The target was a NIPSNAP domain-containing protein from an Asgard group archaeon, possibly a single domain of it. The site lay mainly along its helices, with a neighbouring patch of β-strand. The binder was a nanobody, numbered here sequentially along its chain.

Target sequence: MLYKLYKAKNKTTEEIYDYSFEGFSSIYKKYDVQVLGGGTNVDDTSEMYLMVVYKDKKHYEETVKKLQADPTYIELSKKLQEQRESIEVITLESSYEY

Starting nanobody: QVQLVESGGGLVQPGGSLRLSCAASGFTLSDRIMSWVRQAPGEGFEWVSSIDDDGDVDDGDSAKGRFTTSRDDAKNTLYLQMSNLQPEDTGVYYCATLPGEKDDDFTFSWGQGTQVTVSS

Here is the predicted structure of the unmutated complex.
């Protein structure tokens, strides 16, 4: 399994309707990507986290190619650019199964 | 700092041609998937075309047979050559970057857009 942990820092500490999480959850479901969880740092509401898992590297690469033409993904990426200060991604590969 | 600046839009008559440019700075174009995206007034975004880090071009339905996407790696510039333009091609054209195979930094970068108006 291939895990992606996203850490997003938004430009403001104001509560922003989290259409990034809602919108990405729909996209991930469409492409059979499991959302493990997400949340907001309780001490800094501008800091948000999302963790997802892909079946393998091939599933990830195939999904990325489809995203470039997905109108929902395109719309979300534009909205996210307006709100996001930075994003970090950590890629993890499973060492054992549960 | 990643920046994308589109240019080359304007007013053109039906059947006319335009070449759009997207100048990139802060990153190398050939390291990423680059896309042209457009938005008609009051409509959602429509994917026009993409070029990947290997130089392979994928065209959306609106681009097939009429638009050609290319890039000049020496100038770090993406191009969209549009021909046989029609009123339904009117909109704001954006270039955008998506993560490439060599770039795990998941960054969304969009230009400001350039207006294309096709009208008699």
């Amino acid at each position: 399994m291939l895990y992606k942990l996203y850490k997003a820092k938004n430009k403001t500490t104001e509560e922003i309707y989290d259409y990034s999480f809602e919108g990405f959850s729909s996209i991930y479901k469409k492409y059979d990507v499991q959302v493990l969880g997400g949340g907001t740092n309780v001490d800094d509401t501008s800091e948000m986290y999302l963790m997802v898992v892909y079946k393998d590297k091939k599933h990830y690469e195939e999904t990325v190619k489809k995203l470039q033409a997905d109108p929902t993904y395109i719309e979300l990426s534009k909205k996210l650019q307006e709100q996001r200060e930075s994003i970090e991604v950590i890629t993890l590969e499973s060492s054992y199964e549960y | 700092q990643v920046q994308l600046v589109e240019s080359g839009g304007g007013l053109v008559q039906p059947g006319g041609s335009l070449r759009l440019s997207c100048a990139a700075s802060g990153f190398t174009l050939s390291d990423r998937i680059m896309s042209w995206v457009r938005q008609a007034p009051g409509e959602g975004f429509e994917w026009v075309s993409s070029i990947d880090d290997d130089g392979d071009v994928d065209d959306g339905d609106s681009a097939k047979g009429r638009f050609t996407t290319s890039r000049d790696d020496a100038k770090n510039t993406l191009y969209l050559q549009m021909s046989n333009l029609q009123p339904e091609d009117t909109g704001v054209y954006y270039c955008a970057t998506l993560p490439g195979e060599k770039d795990d930094d998941f960054t969304f970068s969009w230009g400001q857009g350039t207006q294309v108006t096709v009208s008699s």

The structures were computed, and every verdict on binding is a prediction from a modelled interface, not a measurement.

At the start, the binder's framework residues Phe45, Trp47, Tyr94 and Trp110 lay along the target's surface from Gln68 to Gln81. Asp58 in CDR2 hydrogen-bonded to target Gln68. In CDR3, Phe108 rested against target Ser77 and Leu80, and Phe106 against the target's strand residues Tyr6 and Ile87. Each variant was made from, and compared with, the best design up to that point, called the baseline.

## Variant 1: Phe106→Tyr

Phe106→Tyr was predicted to be neutral. The phenylalanine had sat against target Tyr6 and Ile87, whereas the tyrosine only grazed Ile87 and Val89. Its hydroxyl found no partner, and the looser contact had no evident cost. The starting design remained the baseline.

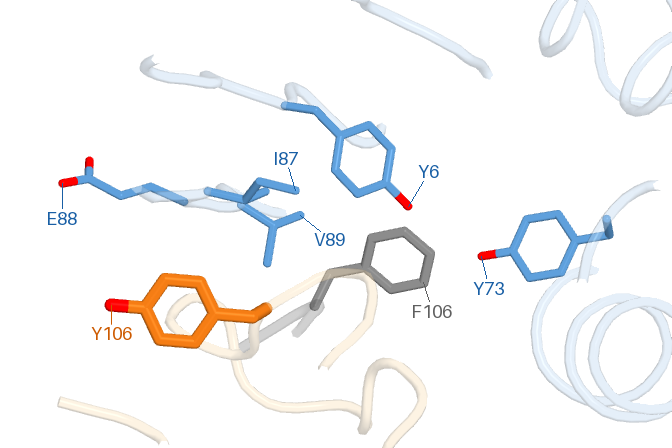
Phe106→Tyr near target Tyr6, Ile87 and Val89, with the old side chain gray, the new one orange and target residues blue. Throughout, dashed lines are the polar contacts of just the one model drawn; some don't hold up in repeat predictions, and the text doesn't count them.

## Variant 2: Phe108→Leu

Phe108→Leu also had a neutral predicted effect. The binder settled into a different position, with the leucine giving up target Leu80 for Gln68, Tyr73 and Ile74. It still touched target Ser77 and added a backbone hydrogen bond to it. Neighbouring CDR3 residues gained contacts too, but the new arrangement seemed merely equivalent, and the change was not kept.

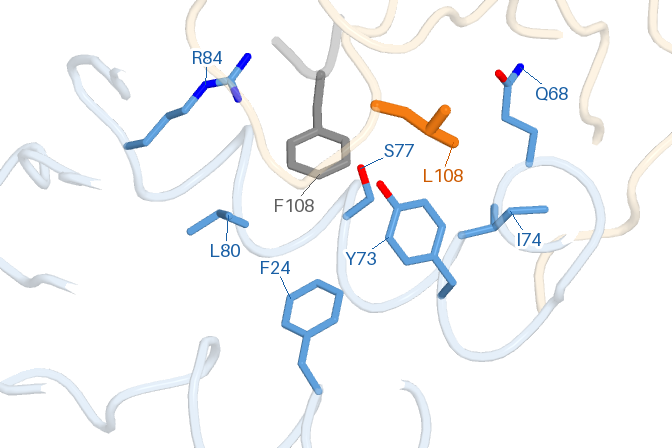
Phe108→Leu among target Gln68, Tyr73, Ile74, Ser77 and Leu80.

## Variant 3: Thr107→Tyr

Thr107→Tyr, in CDR3, was predicted to be beneficial. The threonine had made no consistent contact, while the longer tyrosine just reached target Arg84 and Ile87. Elsewhere, binder Ser50 gained a hydrogen bond to target Gln68. The ring's contact was so light that the benefit may have been partly indirect. Tyr107 entered the baseline.

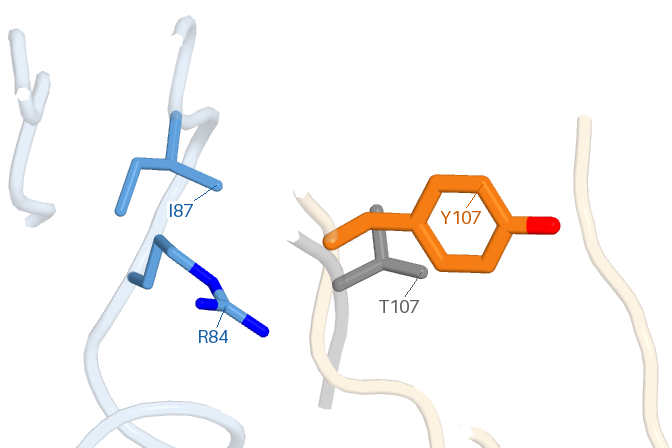
Thr107→Tyr beside target Arg84 and Ile87.

## Variant 4: Ile33→Leu

In CDR1, Ile33→Leu was predicted to be neutral. Isoleucine had brushed target Val64 and Gln68, and leucine leaned more firmly on Gln68 alone. The two side chains are equal in size and similarly hydrophobic, so moving the branch point probably altered little. Ile33 stayed.

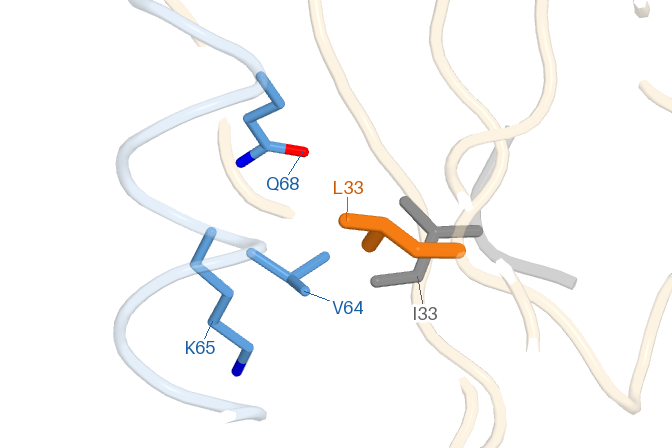
Ile33→Leu near target Val64, Lys65 and Gln68.

## Variant 5: Phe106→Tyr

Phe106→Tyr, now alongside Tyr107, again came out neutral in the prediction. Firm contact with target Ile87 became a glancing one. As in variant 1, close packing of this ring against the strand appeared dispensable, and the baseline stood.

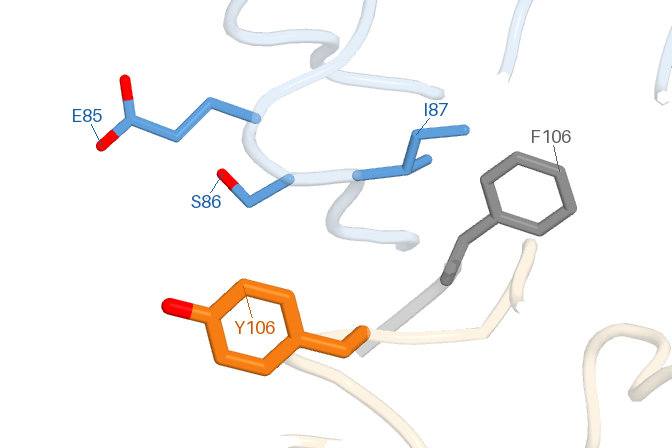
Phe106→Tyr near target Glu85, Ser86 and Ile87, with the old binder laid onto the new pose.

## Variant 6: Asp104→Arg + Phe108→Met

Asp104→Arg + Phe108→Met, both in CDR3, was predicted to be deleterious. Arginine pressed against target Val89, which aspartate had only skimmed. Methionine kept the phenylalanine's contacts with target Tyr73 and Ser77 and added a backbone hydrogen bond to Ser77.

The binder also moved, so that its Trp47 and Ser50 lost hold of target Gln68 while its Ile33 and Ser35 engaged that residue. A close approach between the negative charges of binder Glu101 and target Glu61 disappeared, which should have helped. These mixed contacts did not explain the loss, and neither change was kept.

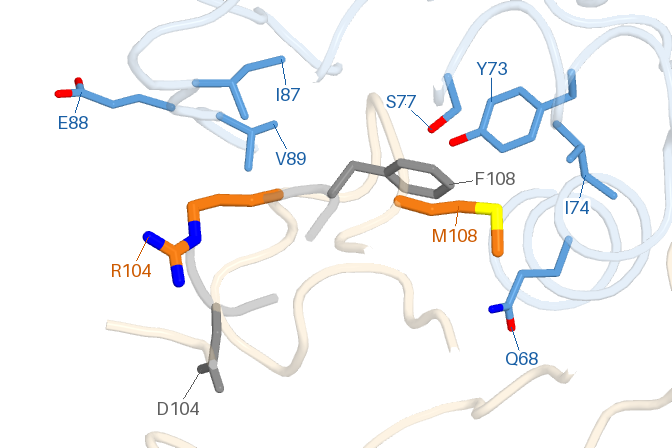
Asp104→Arg + Phe108→Met with target Tyr73, Ser77, Ile87 and Val89.

## Variant 7: Pro99→His + Glu101→Trp

For the CDR3 pair Pro99→His + Glu101→Trp, the predicted effect was beneficial. Proline had only brushed target Tyr60, Val64 and Tyr73, whereas histidine sat firmly against Val64 and Gln68. Tryptophan replaced the acid that had faced target Glu61 and covered both Glu61 and Val64. Binder Leu98 also gained a backbone hydrogen bond to target Tyr73.

Removing a repulsion, covering a hydrophobic valine and freeing the loop from proline's constraint could all have contributed. The changes were not tested separately, and both joined the baseline.

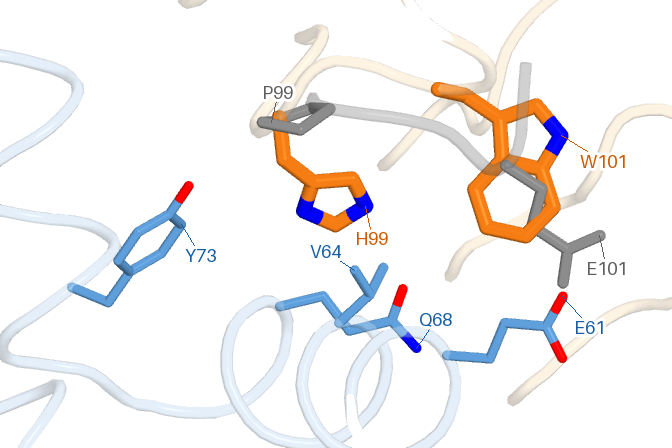
Pro99→His + Glu101→Trp near target Glu61, Val64, Gln68 and Tyr73, with the old binder laid onto the new pose.

## Variant 8: Asp58→Tyr + Phe108→Asp

Asp58→Tyr + Phe108→Asp was predicted to be deleterious. Tyrosine lay against target Lys65, where aspartate had been only loosely placed. In this baseline, Phe108 filled a largely hydrophobic patch formed by target Phe24, Ser77, Leu80, Gln81 and Ile87, and its replacement merely grazed the last two. Binder Trp101 also left target Glu61. A charged carboxylate plausibly suited that patch poorly, though the pairing left the blame uncertain. Both changes were dropped.

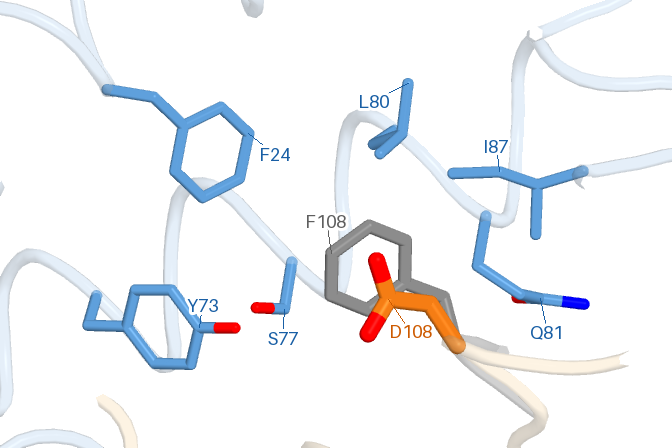
Phe108→Asp beside target Phe24, Ser77, Leu80, Gln81 and Ile87.

## Variant 9: Asp105→Arg + Phe108→Leu

The prediction for Asp105→Arg + Phe108→Leu was deleterious. In CDR3, Asp105 had made no lasting contact. Arginine reached target Val64, Gln68 and Tyr73, hydrogen-bonding to the latter two, but brought its positive charge near target Lys65. Leucine retained only Ile87 from the phenylalanine's patch.

The binder shifted, its Phe106 and Tyr107 gaining contacts while its Leu98, His99 and Trp101 lost theirs with target Tyr73, Val64 and Glu61, respectively. Arginine may have displaced a better-fitting stretch of the loop. The baseline was unchanged.

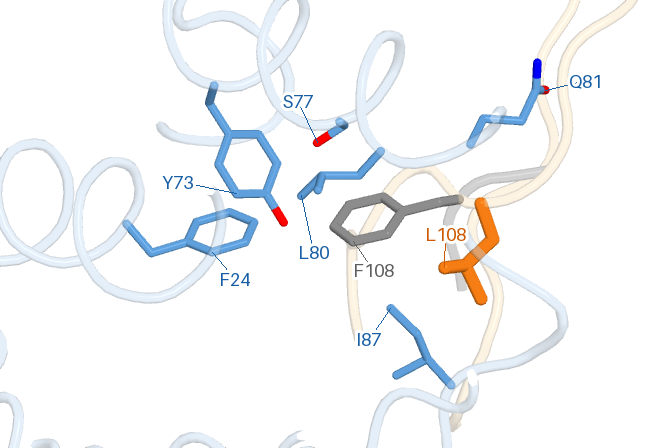
Phe108→Leu with target Phe24, Tyr73, Leu80 and Ile87.

## Variant 10: Asp58→Gly + Leu98→Phe

Asp58→Gly + Leu98→Phe was predicted to be strongly deleterious. Glycine gave up the aspartate's light contact with target Lys65 and Gln68. In CDR3, phenylalanine touched target Gln68 and Tyr73 but lacked the leucine's backbone hydrogen bond to Tyr73. Binder Trp47 came away from target Gln68, and binder Phe108 from target Ile87. A new salt bridge between binder Asp52 and target Lys65 apparently could not compensate, and the pair was discarded.

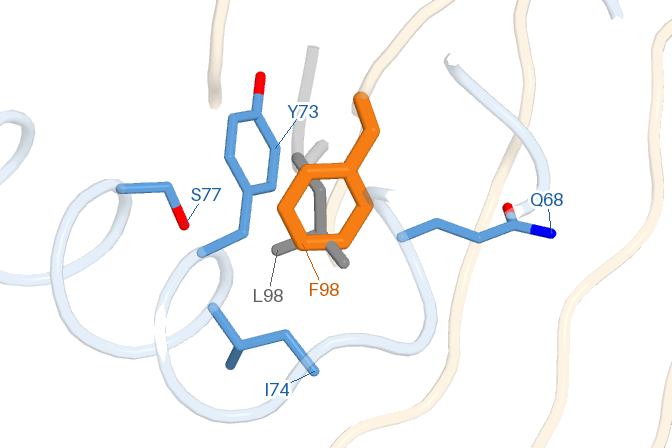
Leu98→Phe near target Gln68, Tyr73, Ile74 and Ser77.

## Variant 11: Asp58→Lys + Leu98→Gln

Asp58→Lys + Leu98→Gln likewise had a strongly deleterious predicted effect. Lysine made no steady contact, perhaps unsurprisingly with target Lys65 nearby. The polar glutamine only skimmed target Val64, losing both the leucine's contact with Gln68 and its backbone bond to Tyr73. Binder Asp105 bonded to that tyrosine instead, while binder His99 and Trp101 lost target Val64 and Glu61, suggesting a rearranged loop. Neither change was retained.

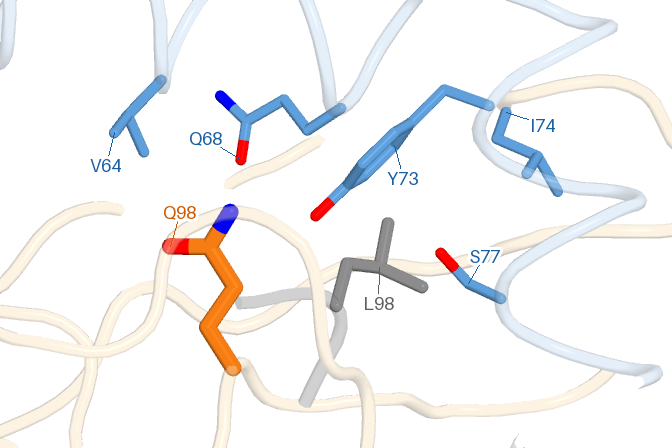
Leu98→Gln with target Val64, Gln68 and Tyr73.

## Variant 12: Leu98→Phe

On its own, Leu98→Phe was predicted to be deleterious. The ring touched more of the target than leucine had, spanning Val64, Gln68 and Tyr73, yet the backbone bond to Tyr73 was again missing. Its bulk may have kept the main chain from sitting properly. The loss was smaller than in variant 10, implying that Gly58 had added to the damage there. Leu98 stayed.

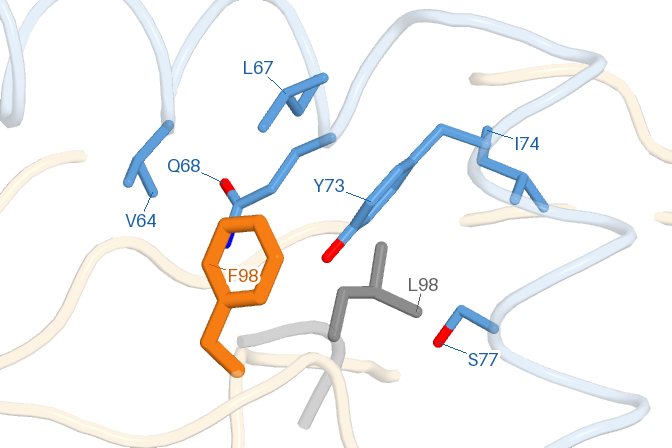
Leu98→Phe among target Val64, Leu67, Gln68 and Tyr73.

## Variant 13: Ser50→Thr + Leu98→Met

Ser50→Thr + Leu98→Met was deleterious in the prediction. In CDR2, threonine preserved the serine's hydrogen bond to target Gln68 and added nonpolar contact with it. Methionine made only faint contact with Gln68 and lost the backbone bond to target Tyr73. That made position 98 the likelier cause, and suggested that hydrophobicity without leucine's shape was not enough. The baseline held.

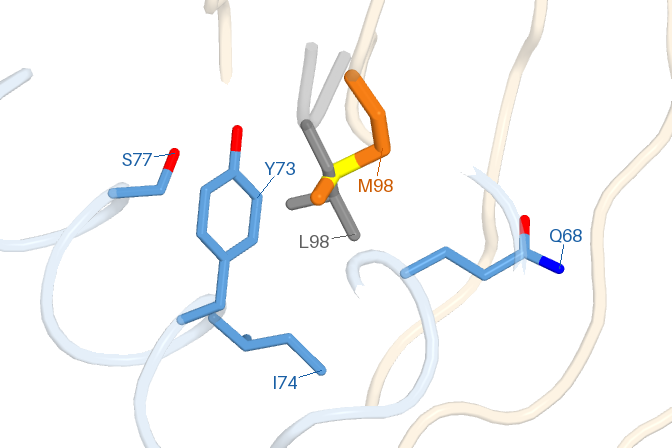
Leu98→Met near target Gln68, Tyr73, Ile74 and Ser77.

## Variant 14: Phe106→Trp + Phe108→Ser

Phe106→Trp + Phe108→Ser was predicted to be beneficial. Tryptophan extended a light contact with target Ile87 to include Val89. Serine abandoned the phenylalanine's hydrophobic patch and hydrogen-bonded to both the side chain and backbone of target Ser77. Binder Phe45 gained a backbone hydrogen bond to target Glu75.

A small, uncharged hydroxyl may have let the binder settle better against the helix, although its share could not be separated from the tryptophan's. Both changes passed into the baseline.

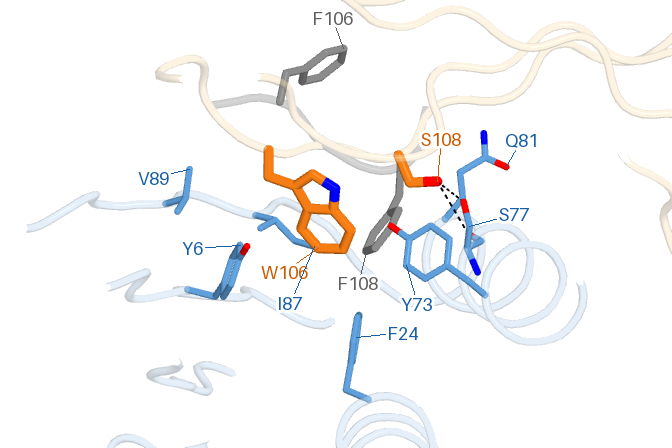
Phe106→Trp + Phe108→Ser with target Phe24, Ser77, Ile87 and Val89.

## Variant 15: Ser108→Trp

The predicted effect of Ser108→Trp was neutral. The indole filled the patch around target Phe24, Leu80 and Ile87, reached Arg84 and hydrogen-bonded to Tyr73. In exchange, the hydrogen bonds to target Ser77 from both binder Ser108 and Trp110 were lost. Broad packing and compact hydrogen bonding seemed to be comparable solutions here, and Ser108 remained.

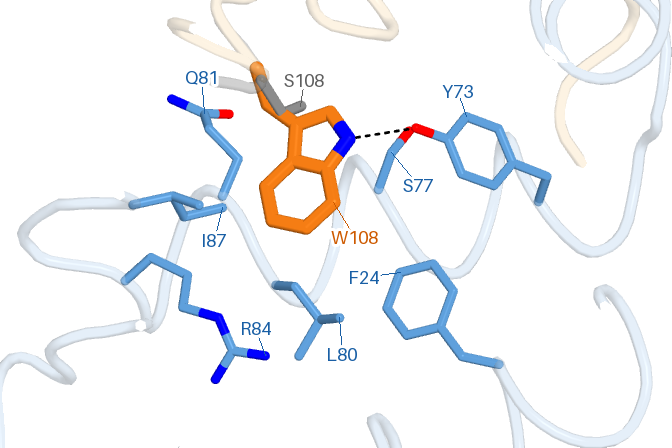
Ser108→Trp among target Phe24, Tyr73, Ser77, Leu80, Arg84 and Ile87.

## Variant 16: Leu98→Phe

On this baseline, Leu98→Phe was predicted to be strongly deleterious. The ring spread across target Gln68, Tyr73, Ile74 and Ser77, once more without the backbone bond to Tyr73. Binder His99 bonded to that tyrosine instead, but binder Phe45, Trp47 and Trp101 lost interactions with target Glu75, Gln68 and Val64, respectively. Extra bulk at this central position seemed to loosen the interface on both sides, and leucine was kept.

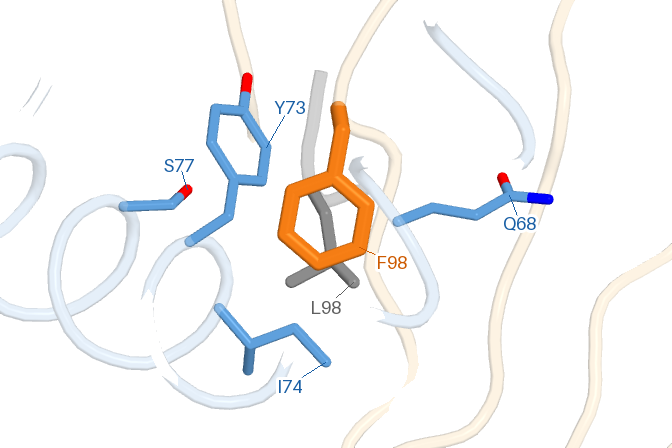
Leu98→Phe against target Gln68, Tyr73, Ile74 and Ser77.

## Variant 17: Ser50→Phe + Ser108→Trp

Ser50→Phe + Ser108→Trp was predicted to be neutral. Ser50 by now only brushed target Gln68, and phenylalanine lay against both Lys65 and Gln68. Trp108 made the same trade as in variant 15, gaining the hydrophobic patch at the expense of hydrogen bonds to target Ser77. The matching outcomes suggested that position 50 tolerated a ring without profiting from it. Neither change was adopted.

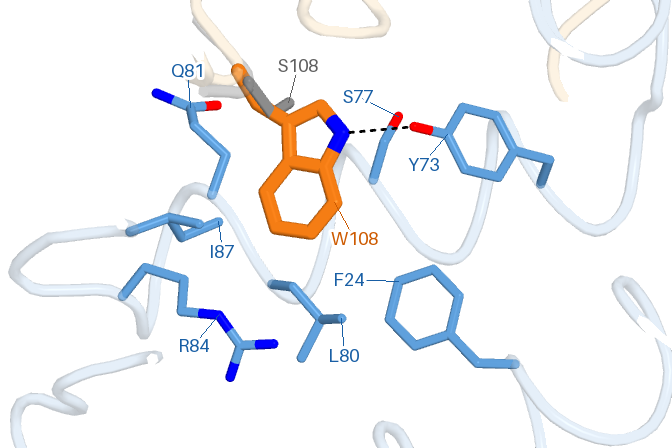
Ser108→Trp with target Phe24, Tyr73, Ser77, Leu80 and Ile87.

## Variant 18: Lys102→Ser + Trp106→Phe

For Lys102→Ser + Trp106→Phe, the predicted outcome was deleterious. In CDR3, Lys102 had made a backbone hydrogen bond to target Tyr60, whereas serine only grazed target Val89. Phenylalanine kept just the light contact with target Ile87. Binder Trp101 lost target Val64 and Lys65, and binder Phe45 lost its bond to target Glu75. Either change might have unsettled the loop, and both were set aside.

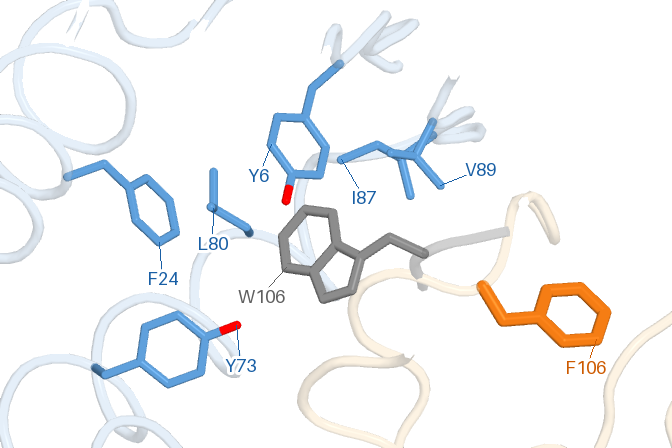
Trp106→Phe near target Tyr6, Ile87 and Val89.

## Variant 19: Ser50→Gln + Trp106→Met

Ser50→Gln + Trp106→Met was predicted to be deleterious. Glutamine reached farther than serine and hydrogen-bonded to the backbone of target Lys65, while methionine lost the tryptophan's light contact with target Ile87 and Val89. Around target Gln68, binder Leu98 and His99 gained interactions but Trp47 fell away. As in variant 18, a loss accompanied removal of Trp106, though neither variant isolated it. The baseline stayed as it was.

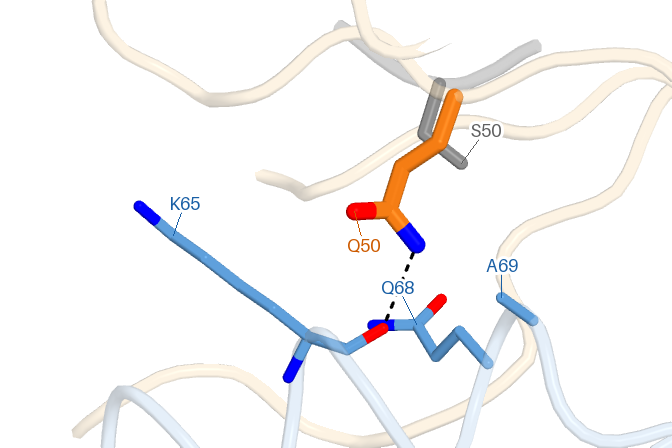
Ser50→Gln beside target Lys65, Gln68 and Ala69.

## The final design

The best design was variant 14, carrying Pro99→His + Glu101→Trp + Phe106→Trp + Thr107→Tyr + Phe108→Ser. It was predicted to bind far better than the start, with moderate confidence in the modelled interface.

Final nanobody: QVQLVESGGGLVQPGGSLRLSCAASGFTLSDRIMSWVRQAPGEGFEWVSSIDDDGDVDDGDSAKGRFTTSRDDAKNTLYLQMSNLQPEDTGVYYCATLHGWKDDDWYSSWGQGTQVTVSS

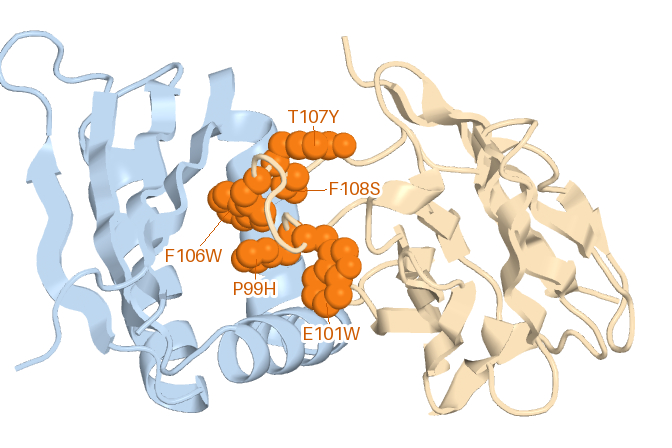
The whole final complex, with the target pale blue, the binder pale orange and side chains that differ from the start shown as orange spheres.

## What this target wants from a binder

The predictions favored a binder spread along the target's helices from Tyr60 to Gln81. Aromatic framework residues supplied much of the contact, with Phe45 against target Ile74, Glu75 and Lys78, Trp47 against Gln68 and Ala69, and Trp110 spanning Ile74 to Gln81. Binder Ile33 and Ser35 also met target Gln68, and binder Asp52 paired with target Lys65, although of these residues only Ile33 was varied.

In CDR3, the clearest preference was for leucine at 98, touching target Gln68 with its backbone bonded to Tyr73. Every replacement lost that bond and fared worse. His99 and Trp101 were favored together, covering target Val64 with uncharged rings, while the backbone of binder Gly100 and Lys102 bonded to target Tyr60. Tyrosine was preferred to threonine at 107, and the best designs had tryptophan at 106, though both made only light contact. Position 108 accepted either a serine bonding to target Ser77 or a tryptophan filling the adjacent patch.

The predictions argued against a bulkier ring at 98 and, less certainly because they came in pairs, against glutamine or methionine there, replacement of Asp58, aspartate at 108 and arginine at 104 or 105. Like charges facing target Glu61 or Lys65 also looked best avoided. Throughout, additional contact was no guarantee of a better prediction, particularly when it cost the backbone hydrogen bonds that appeared to hold CDR3 against the helices.